The target is a MazG-like protein from Lactobacillales.

Target sequence: MDINTFNARAQAIRERYHALEIKQNGQPWSVEQDALAFLTDAALVGRLVMDKEESWPTSQTETSLAYKMGETIWWLASIAEAESIDLATAMEDFLRSREEHLGL

Starting nanobody, numbered sequentially along the chain: EVQLVESGGGLVQPGRSLTLSCAASGFLSERNLMGWYRQAPGKQRELVAAIILRVTVYADSVKGRFTISRDNAKNSIYLQMNSLRPEDTALYYCAAIVDEGYYKRLYWGQGTQVTVSS

Predicted complex (target, then binder):
């Protein structure tokens, strides 16, 4: 799946969740609340890695690391949309910068 | 259904300290983000501090003065507020993010008033 298809699908899903959030709270989540959800899922990715490394064992996770990574990336796409950031360009700019720095 | 109950608000003089508590009912754990928001008269509700697992974040305006902490056994979070200023006067809300199957839901408490005045 290419990044443009990913962003289009992520936006369509986010729009449906905005409708649900309006029903729950009278308005869609702010980008700050999207960022808190991102922080939540990023922390859980870290926790799931620690379980695999046996640093912080947990007996109660039913969510796969792979699934949670996908959800975490989706929050980044949602934040990018809310902030009018072209995520594909942001990723390209970062990678190109590091490739130049590291001589790749 | 998650319910959040704040306590510990009050009237205090500038420079003093106050501790807010938020007790959660329902199924919450350290895997759920909890935090404090505040709303001053005529202003938008703003994030003060949040905690998830061992990660904490703070608004710049309170960093170094306020400390969020969590007691997972009591299903509670706390906000230690030191060096209080008049601009900290607000209604303070507890908040939690909960996964409810296919979506996340943001829960709010009713709020506890903090007033910093001479």

All structures and binding effects here are model predictions, and experiments might show something different.

Round 1 makes the replacement L53->M in the binder's CDR2, and predicted affinity roughly matches that of the starting design. Leucine rests against the target's A43 and R47. Methionine keeps both and also reaches L44, but the extra contact brings no evident benefit. The position seems to accept either medium-sized hydrophobic side chain. The starting design remains the incumbent, the best design so far, on which the next round builds.

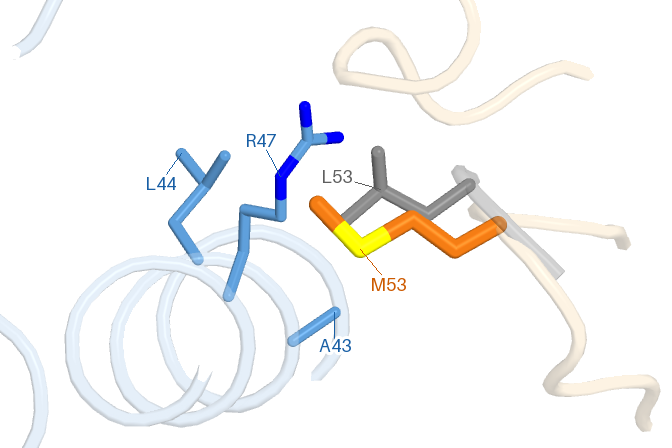
L53->M beside target A43, L44 and R47, with the old side chain in gray, the new one in orange and target residues in blue. These views use one predicted model apiece and draw its polar contacts as dashes; a bond that most other predictions lack is treated as absent in the text.

In round 2, as a result of Y103->K and K104->Y in CDR3, predicted affinity falls sharply. In the incumbent, Y103 lies against the target's Y17 and L20. K104 runs along target W29, A37 and W75 and forms salt bridges with D41 and E71, despite the like charge of target K68 nearby. The variant cannot be placed on the target with confidence, so its contacts are unknown. The swap plausibly mismatches both sites, putting a charge by a hydrophobic patch and a ring by the carboxylates. It is discarded.

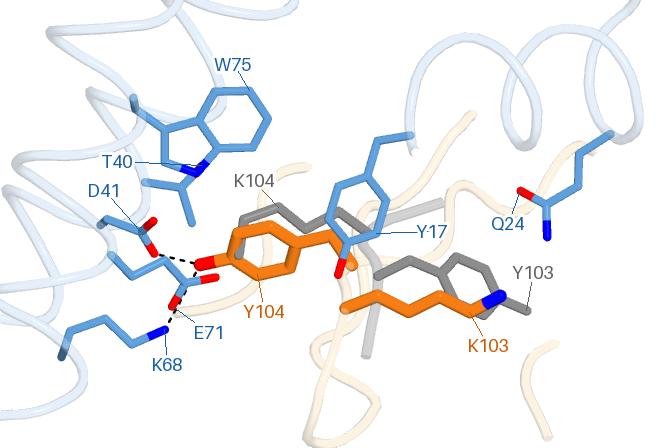
Y103->K and K104->Y among target residues including Y17, D41, E71 and W75.

In round 3's R31->K variant, the binder's modelled hold on the target is essentially unchanged. This CDR1 arginine touches target L44 and sits near the positive charge of target R47. Lysine keeps the L44 contact, avoids that close approach and hydrogen bonds to target T58. The tidier local chemistry yields no clear gain, and R31 stays.

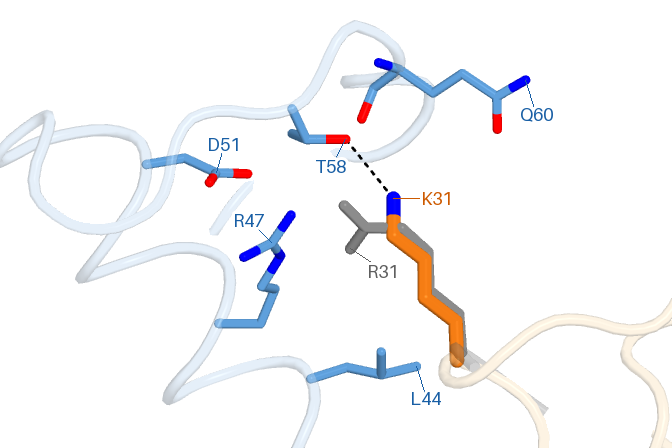
R31->K with target L44, R47 and T58.

Round 4 puts K104->I on the binder, and predicted affinity drops far below the incumbent's. No reliable bound arrangement emerges. Here position 104 is tested alone. Lysine offers a hydrocarbon stem to the target's W29, A37 and W75 and a charged tip to D41 and E71. Isoleucine is shorter, branched and neutral, which suggests that hydrophobicity cannot substitute for reach and charge at this site. The lysine is kept.

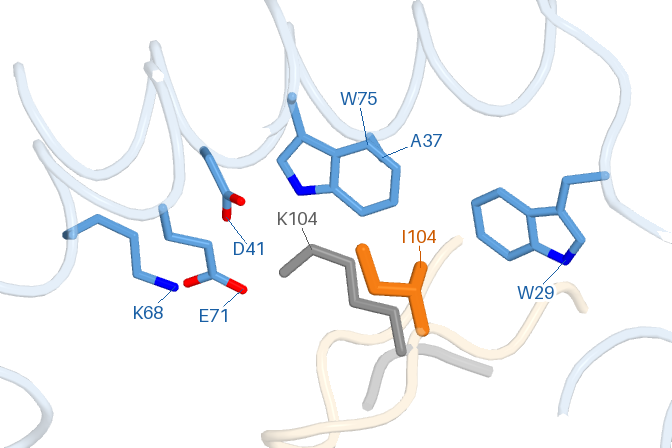
K104->I amid target W29, A37, D41, K68, E71 and W75.

In round 5, with I97->Y and R105->P in CDR3, computed affinity decreases steeply. I97 originally touches target L36 and R105 lies against target Q24, while the variant's placement is too uncertain to read. Tyrosine may crowd the hydrophobic contact, and proline may distort the backbone next to the binder's K104. Either could be responsible, and both are dropped.

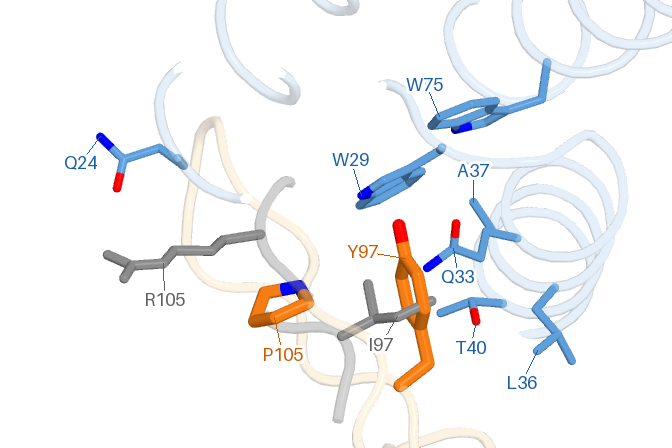
I97->Y and R105->P near target Q24, W29, Q33 and L36.

In round 6's I52->H variant, the binder's predicted hold is much weaker. I52, in CDR2, sits against L39, T40 and A43 on a target helix. With histidine there, the model finds no convincing way to seat the binder. A flat, polar ring probably fits this largely nonpolar surface poorly. The incumbent stands.

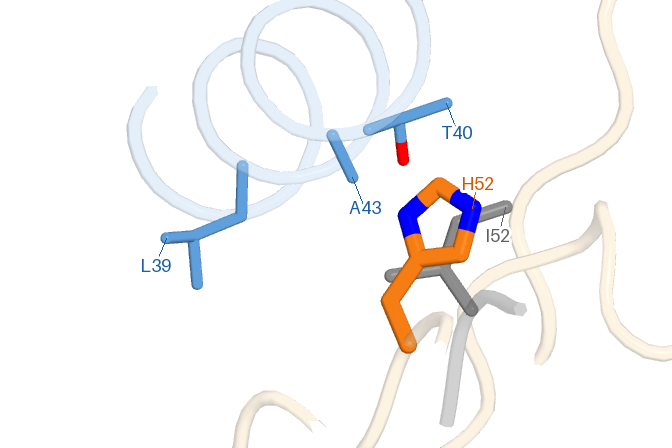
I52->H facing target L39, T40 and A43.

Round 7 combines R54->G in CDR2 with E100->M in CDR3, and predicted affinity rises above the incumbent's. Neither position contacts the target consistently, before or after. Elsewhere, binder D99 no longer sits close to the like charge of target D41, and binder I52 loses its contact with T40. Glycine may let its loop settle differently, and removing a glutamate may ease repulsion from the target's acidic patch, but the contacts do not settle the cause. Both replacements pass into the new incumbent.

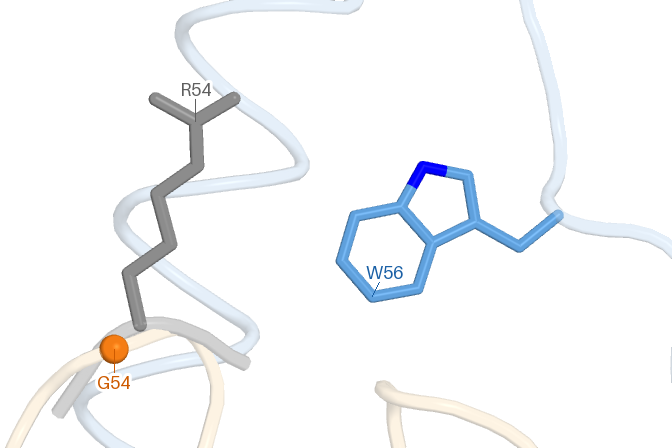
R54->G, with target W56 in view.

In round 8, as a result of R31->N in CDR1 and Y102->W in CDR3, predicted affinity increases. Asparagine touches target L44 as arginine does. Tryptophan preserves the backbone hydrogen bond to target Y17 and adds packing against Y17 and L20. The larger ring is an appealing explanation, though removing a positive charge near target R47 could also help, and the two effects cannot be separated. Binder D99 is again close to target D41, so that repulsion appears tolerable. Both replacements are carried forward.

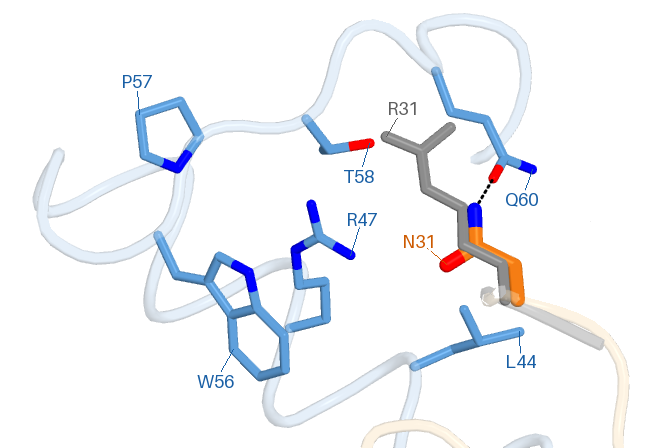
R31->N beside target L44, R47, W56 and T58.

In round 9's I52->V variant, the binder's expected hold is about the same. In the current model, isoleucine meets target L39, T40 and A43. Valine, one carbon smaller, keeps L39 and T40 but gives up A43. That contact looks dispensable while the side chain remains hydrophobic and branched at the beta carbon. The incumbent keeps I52.

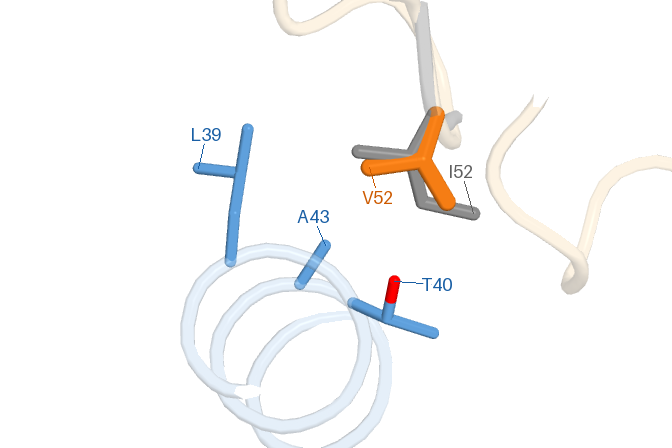
I52->V alongside target L39, T40 and A43.

Round 10 places T56->I in the binder's CDR2, and computed affinity is about level with the incumbent's. Neither side chain makes lasting contact with the target, so the added hydrophobicity presumably has nothing to bury against. Binder I52 slips away from target A43, again without apparent cost. T56 is retained.

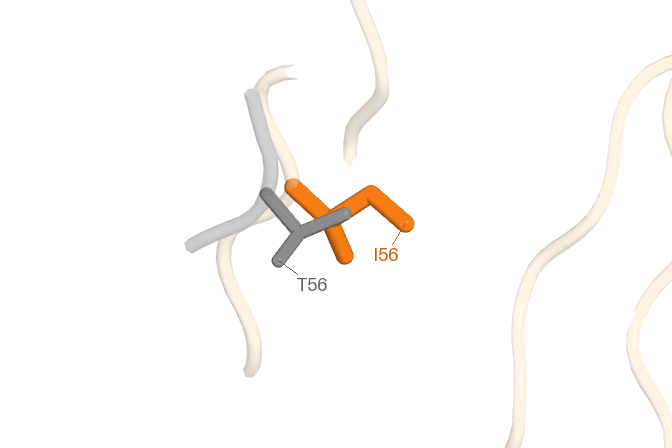
T56->I, with no target residue near enough to draw.

In round 11, following N32->D in CDR1, predicted affinity increases. Neither asparagine nor aspartate engages the target steadily. Elsewhere, binder L53 loses contact with target L44 and binder L106 with target Q33, so the contacts do not explain the gain. An effect on loop shape or longer-range electrostatics is possible. D32 joins the incumbent.

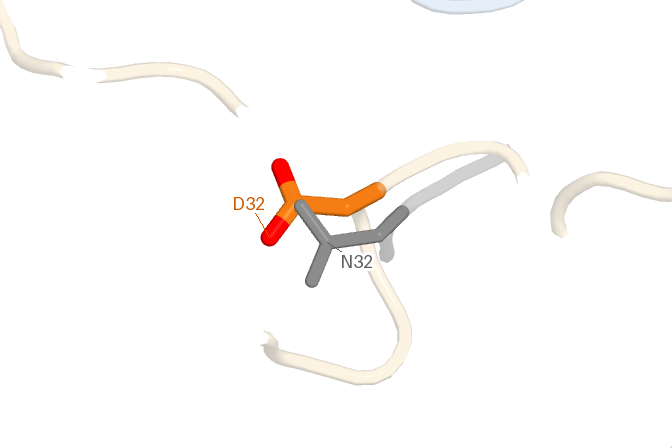
N32->D, with no target residue within drawing range.

In round 12's I52->M variant, the binder's modelled hold is weaker. Methionine touches target L39 and T40, just as isoleucine now does, while the salt bridge between binder K104 and target E71 disappears. The same neighbours need not mean the same fit. Given that valine is tolerated, a compact, beta-branched side chain may suit this helix better than a long, flexible one. I52 stays.

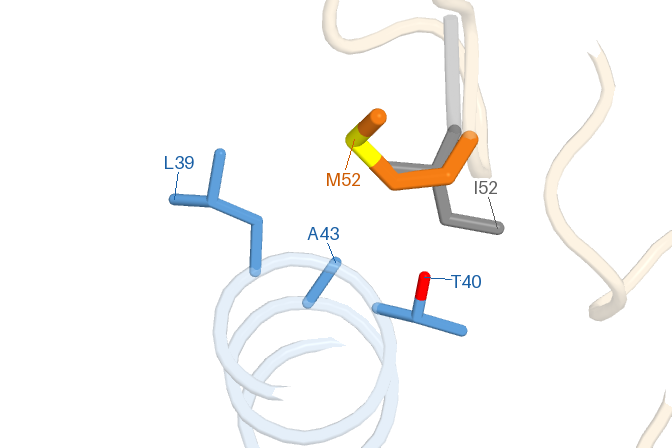
I52->M next to target L39, T40 and A43.

Round 13 pairs D99->S with K104->V in CDR3, and predicted affinity is far lower than the incumbent's. Binder D99 forms a salt bridge with target K68 while lying near the acidic D41 and E71. Binder K104 does the reverse, pairing with those acids while lying near K68. The replacements erase this complementary pair of charges and shorten the stem that meets target W29 and W75, and no dependable complex is modelled. Round 4 suggests that losing the lysine could suffice, so the worth of D99 remains open. Neither replacement is kept.

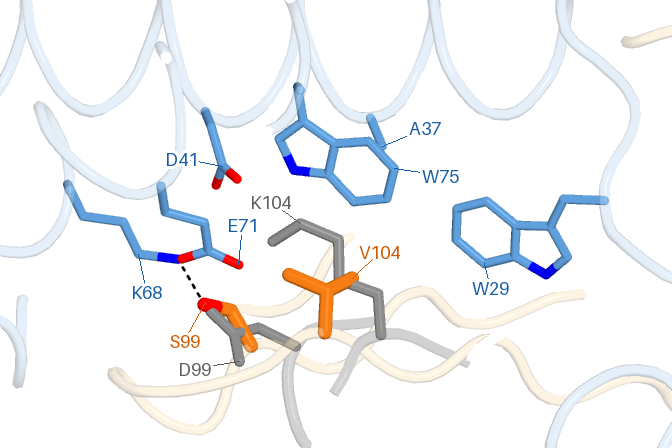
D99->S and K104->V with target W29, D41, K68, E71 and W75.

In round 14, after V55->I in CDR2 and L106->Y in CDR3, predicted affinity roughly holds. Position 55 touches target L39 with either side chain. Tyrosine at 106 keeps leucine's contact with target W29 and adds Q33. Binder K104 again loses its salt bridge to E71, a warning that this loss alone need not mean a weaker prediction. Both positions seem to have room for a larger residue, but the incumbent is unchanged.

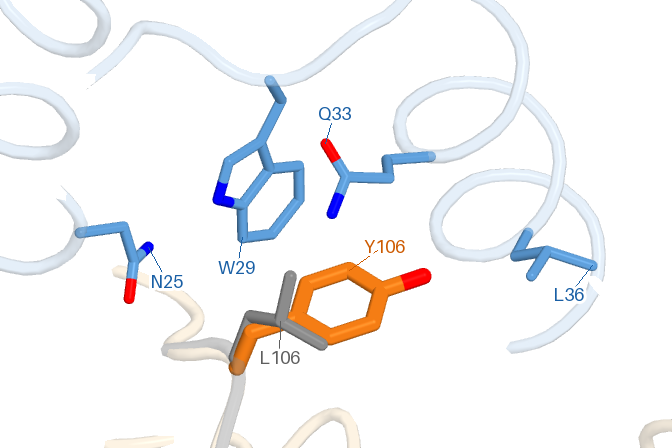
L106->Y near target N25, W29, Q33 and L36.

In round 15's variant, carrying I52->L and L53->V in CDR2, the binder's predicted hold is weaker. Leucine at 52 still meets target L39 and T40. At 53, leucine spans target A43, R47 and W56, whereas valine reaches only R47. Binder N31 also parts from target L44, and K104 from E71. The shorter reach at 53 or the loss of beta branching at 52 could account for the decline. Both replacements are set aside.

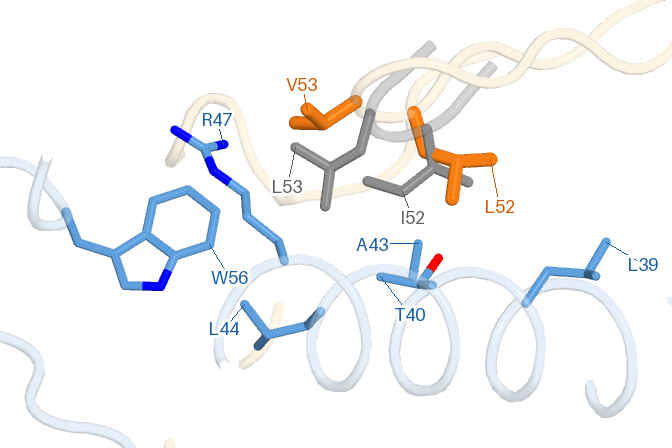
I52->L and L53->V along target L39, T40, A43, R47 and W56.

Round 16 puts L33->N in CDR1 together with L106->Y, and expected affinity falls far below the incumbent's. Binder L33 ordinarily presses against target L36, as do the binder's L47 and I97, while L106 touches target W29. The variant has no trustworthy bound position. Since Y106 is tolerated in round 14, suspicion falls on the asparagine, a polar amide entering a hydrophobic cluster, although it is not tested alone. The incumbent keeps both leucines.

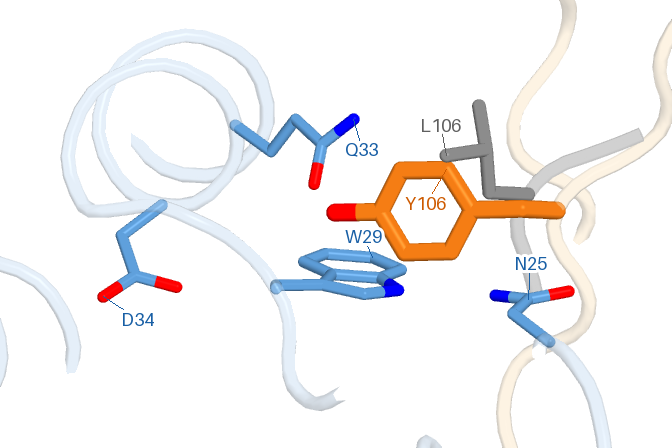
L106->Y, with the variant laid onto the incumbent's pose, beside target N25, W29, Q33 and D34.

In round 17, as a result of L53->W and R105->N, computed affinity decreases greatly. Tryptophan keeps target A43 and R47 but trades W56 for L44, and binder N31 loses a hydrogen bond to R47. At 105, arginine's packing against target Q24 gives way to asparagine's glancing contact with Q24 and W29. The bulky ring may disturb the arrangement around R47, or the short amide may leave CDR3 less well supported. The pair is dropped.

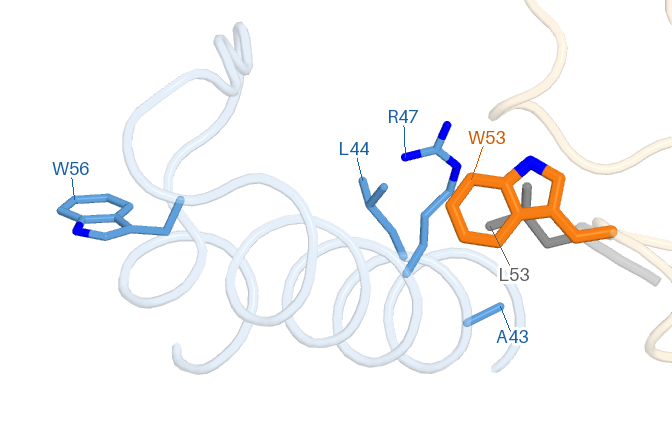
L53->W among target A43, L44, R47 and W56.

In round 18's variant, with R105->V and L106->K, the binder's predicted hold is far weaker. Valine only grazes target Q24 and W29, while lysine keeps position 106 against W29 and adds Q33. Other contacts suffer too: binder Y103 leaves target L20, K104 loses its salt bridge to E71, and N31 its hydrogen bond to R47. This pattern suggests a shift in how the binder sits, which either replacement could cause. Neither is adopted.

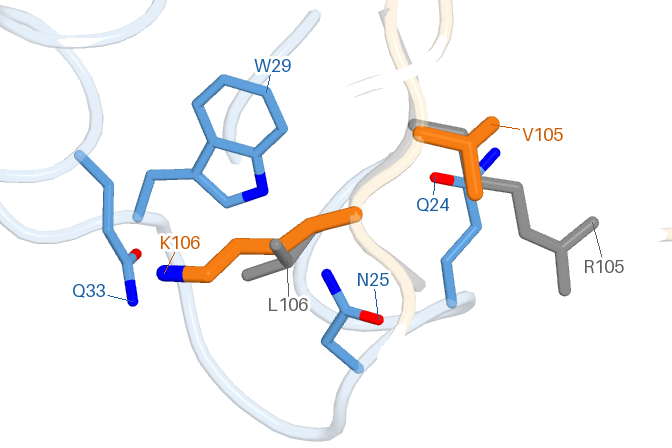
R105->V and L106->K by target Q24, N25, W29 and Q33.

Round 19 makes E30->D in CDR1 and L106->Q in CDR3, and predicted affinity is lower than the incumbent's. Glutamate forms a salt bridge with target R47, whereas aspartate, with the same charge but one methylene fewer, makes no stable contact. Glutamine stays against target W29 and gains a hydrogen bond to Q33. Elsewhere, binder L47 loses target E32, and both D99 and K104 disengage from target E71. The new hydrogen bond may be too little to repay the lost salt bridges and packing. The incumbent stands.

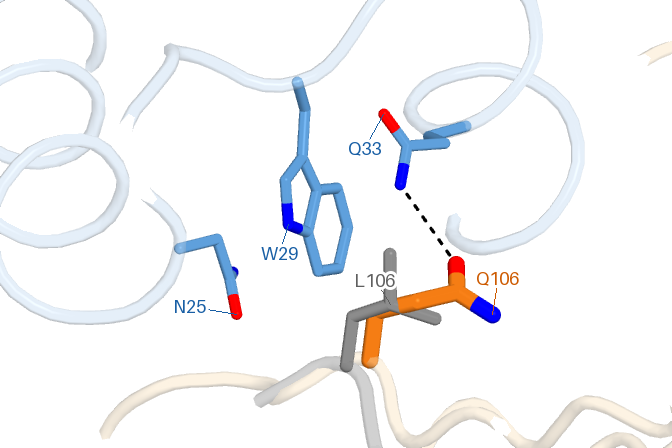
L106->Q beside target N25, W29 and Q33.

The best design overall is the incumbent from round 11, carrying R31->N, N32->D, R54->G, E100->M and Y102->W. It is predicted to bind far better than the starting nanobody, and its interface is modelled with confidence.

Final sequence: EVQLVESGGGLVQPGRSLTLSCAASGFLSENDLMGWYRQAPGKQRELVAAIILGVTVYADSVKGRFTISRDNAKNSIYLQMNSLRPEDTALYYCAAIVDMGWYKRLYWGQGTQVTVSS

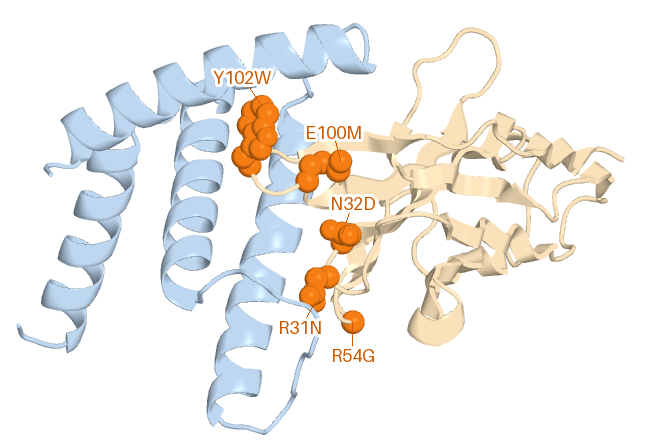
The whole final complex, with the target in pale blue, the binder in pale orange and side chains that differ from the start as orange spheres.

Against this target, the predictions favor a lysine at binder position 104, with its stem along target W29, A37 and W75 and its charge by D41 and E71. Binder D99 complements the neighbouring target K68, though its own contribution is untested. Aromatic residues at 102 and 103 cover target Y17 and L20. R105 is best left against target Q24: every variant lacking it is predicted to be far weaker, although each carries a second replacement. At 106, leucine or tyrosine appears to suit target W29, while lysine and glutamine occur only in variants predicted to be weaker.

Along the target helix from L36 to R47, the predictions favor hydrophobic side chains of well-matched size. Binder L33, L47 and I97 gather around L36. Position 52 does best with isoleucine or valine, position 53 with leucine or methionine, and position 55 seems to accept valine or isoleucine. In the best design, binder E30 and N31 supply polar partners for target R47. D32, and G54 together with M100, are favored without steady target contact, so loop positions beside the interface also deserve attention. The changes to avoid are removing K104 and placing histidine or methionine at 52. Less certainly, the predictions also argue against a polar residue at 33, a much larger or a shorter one at 53, and a shorter acid at 30.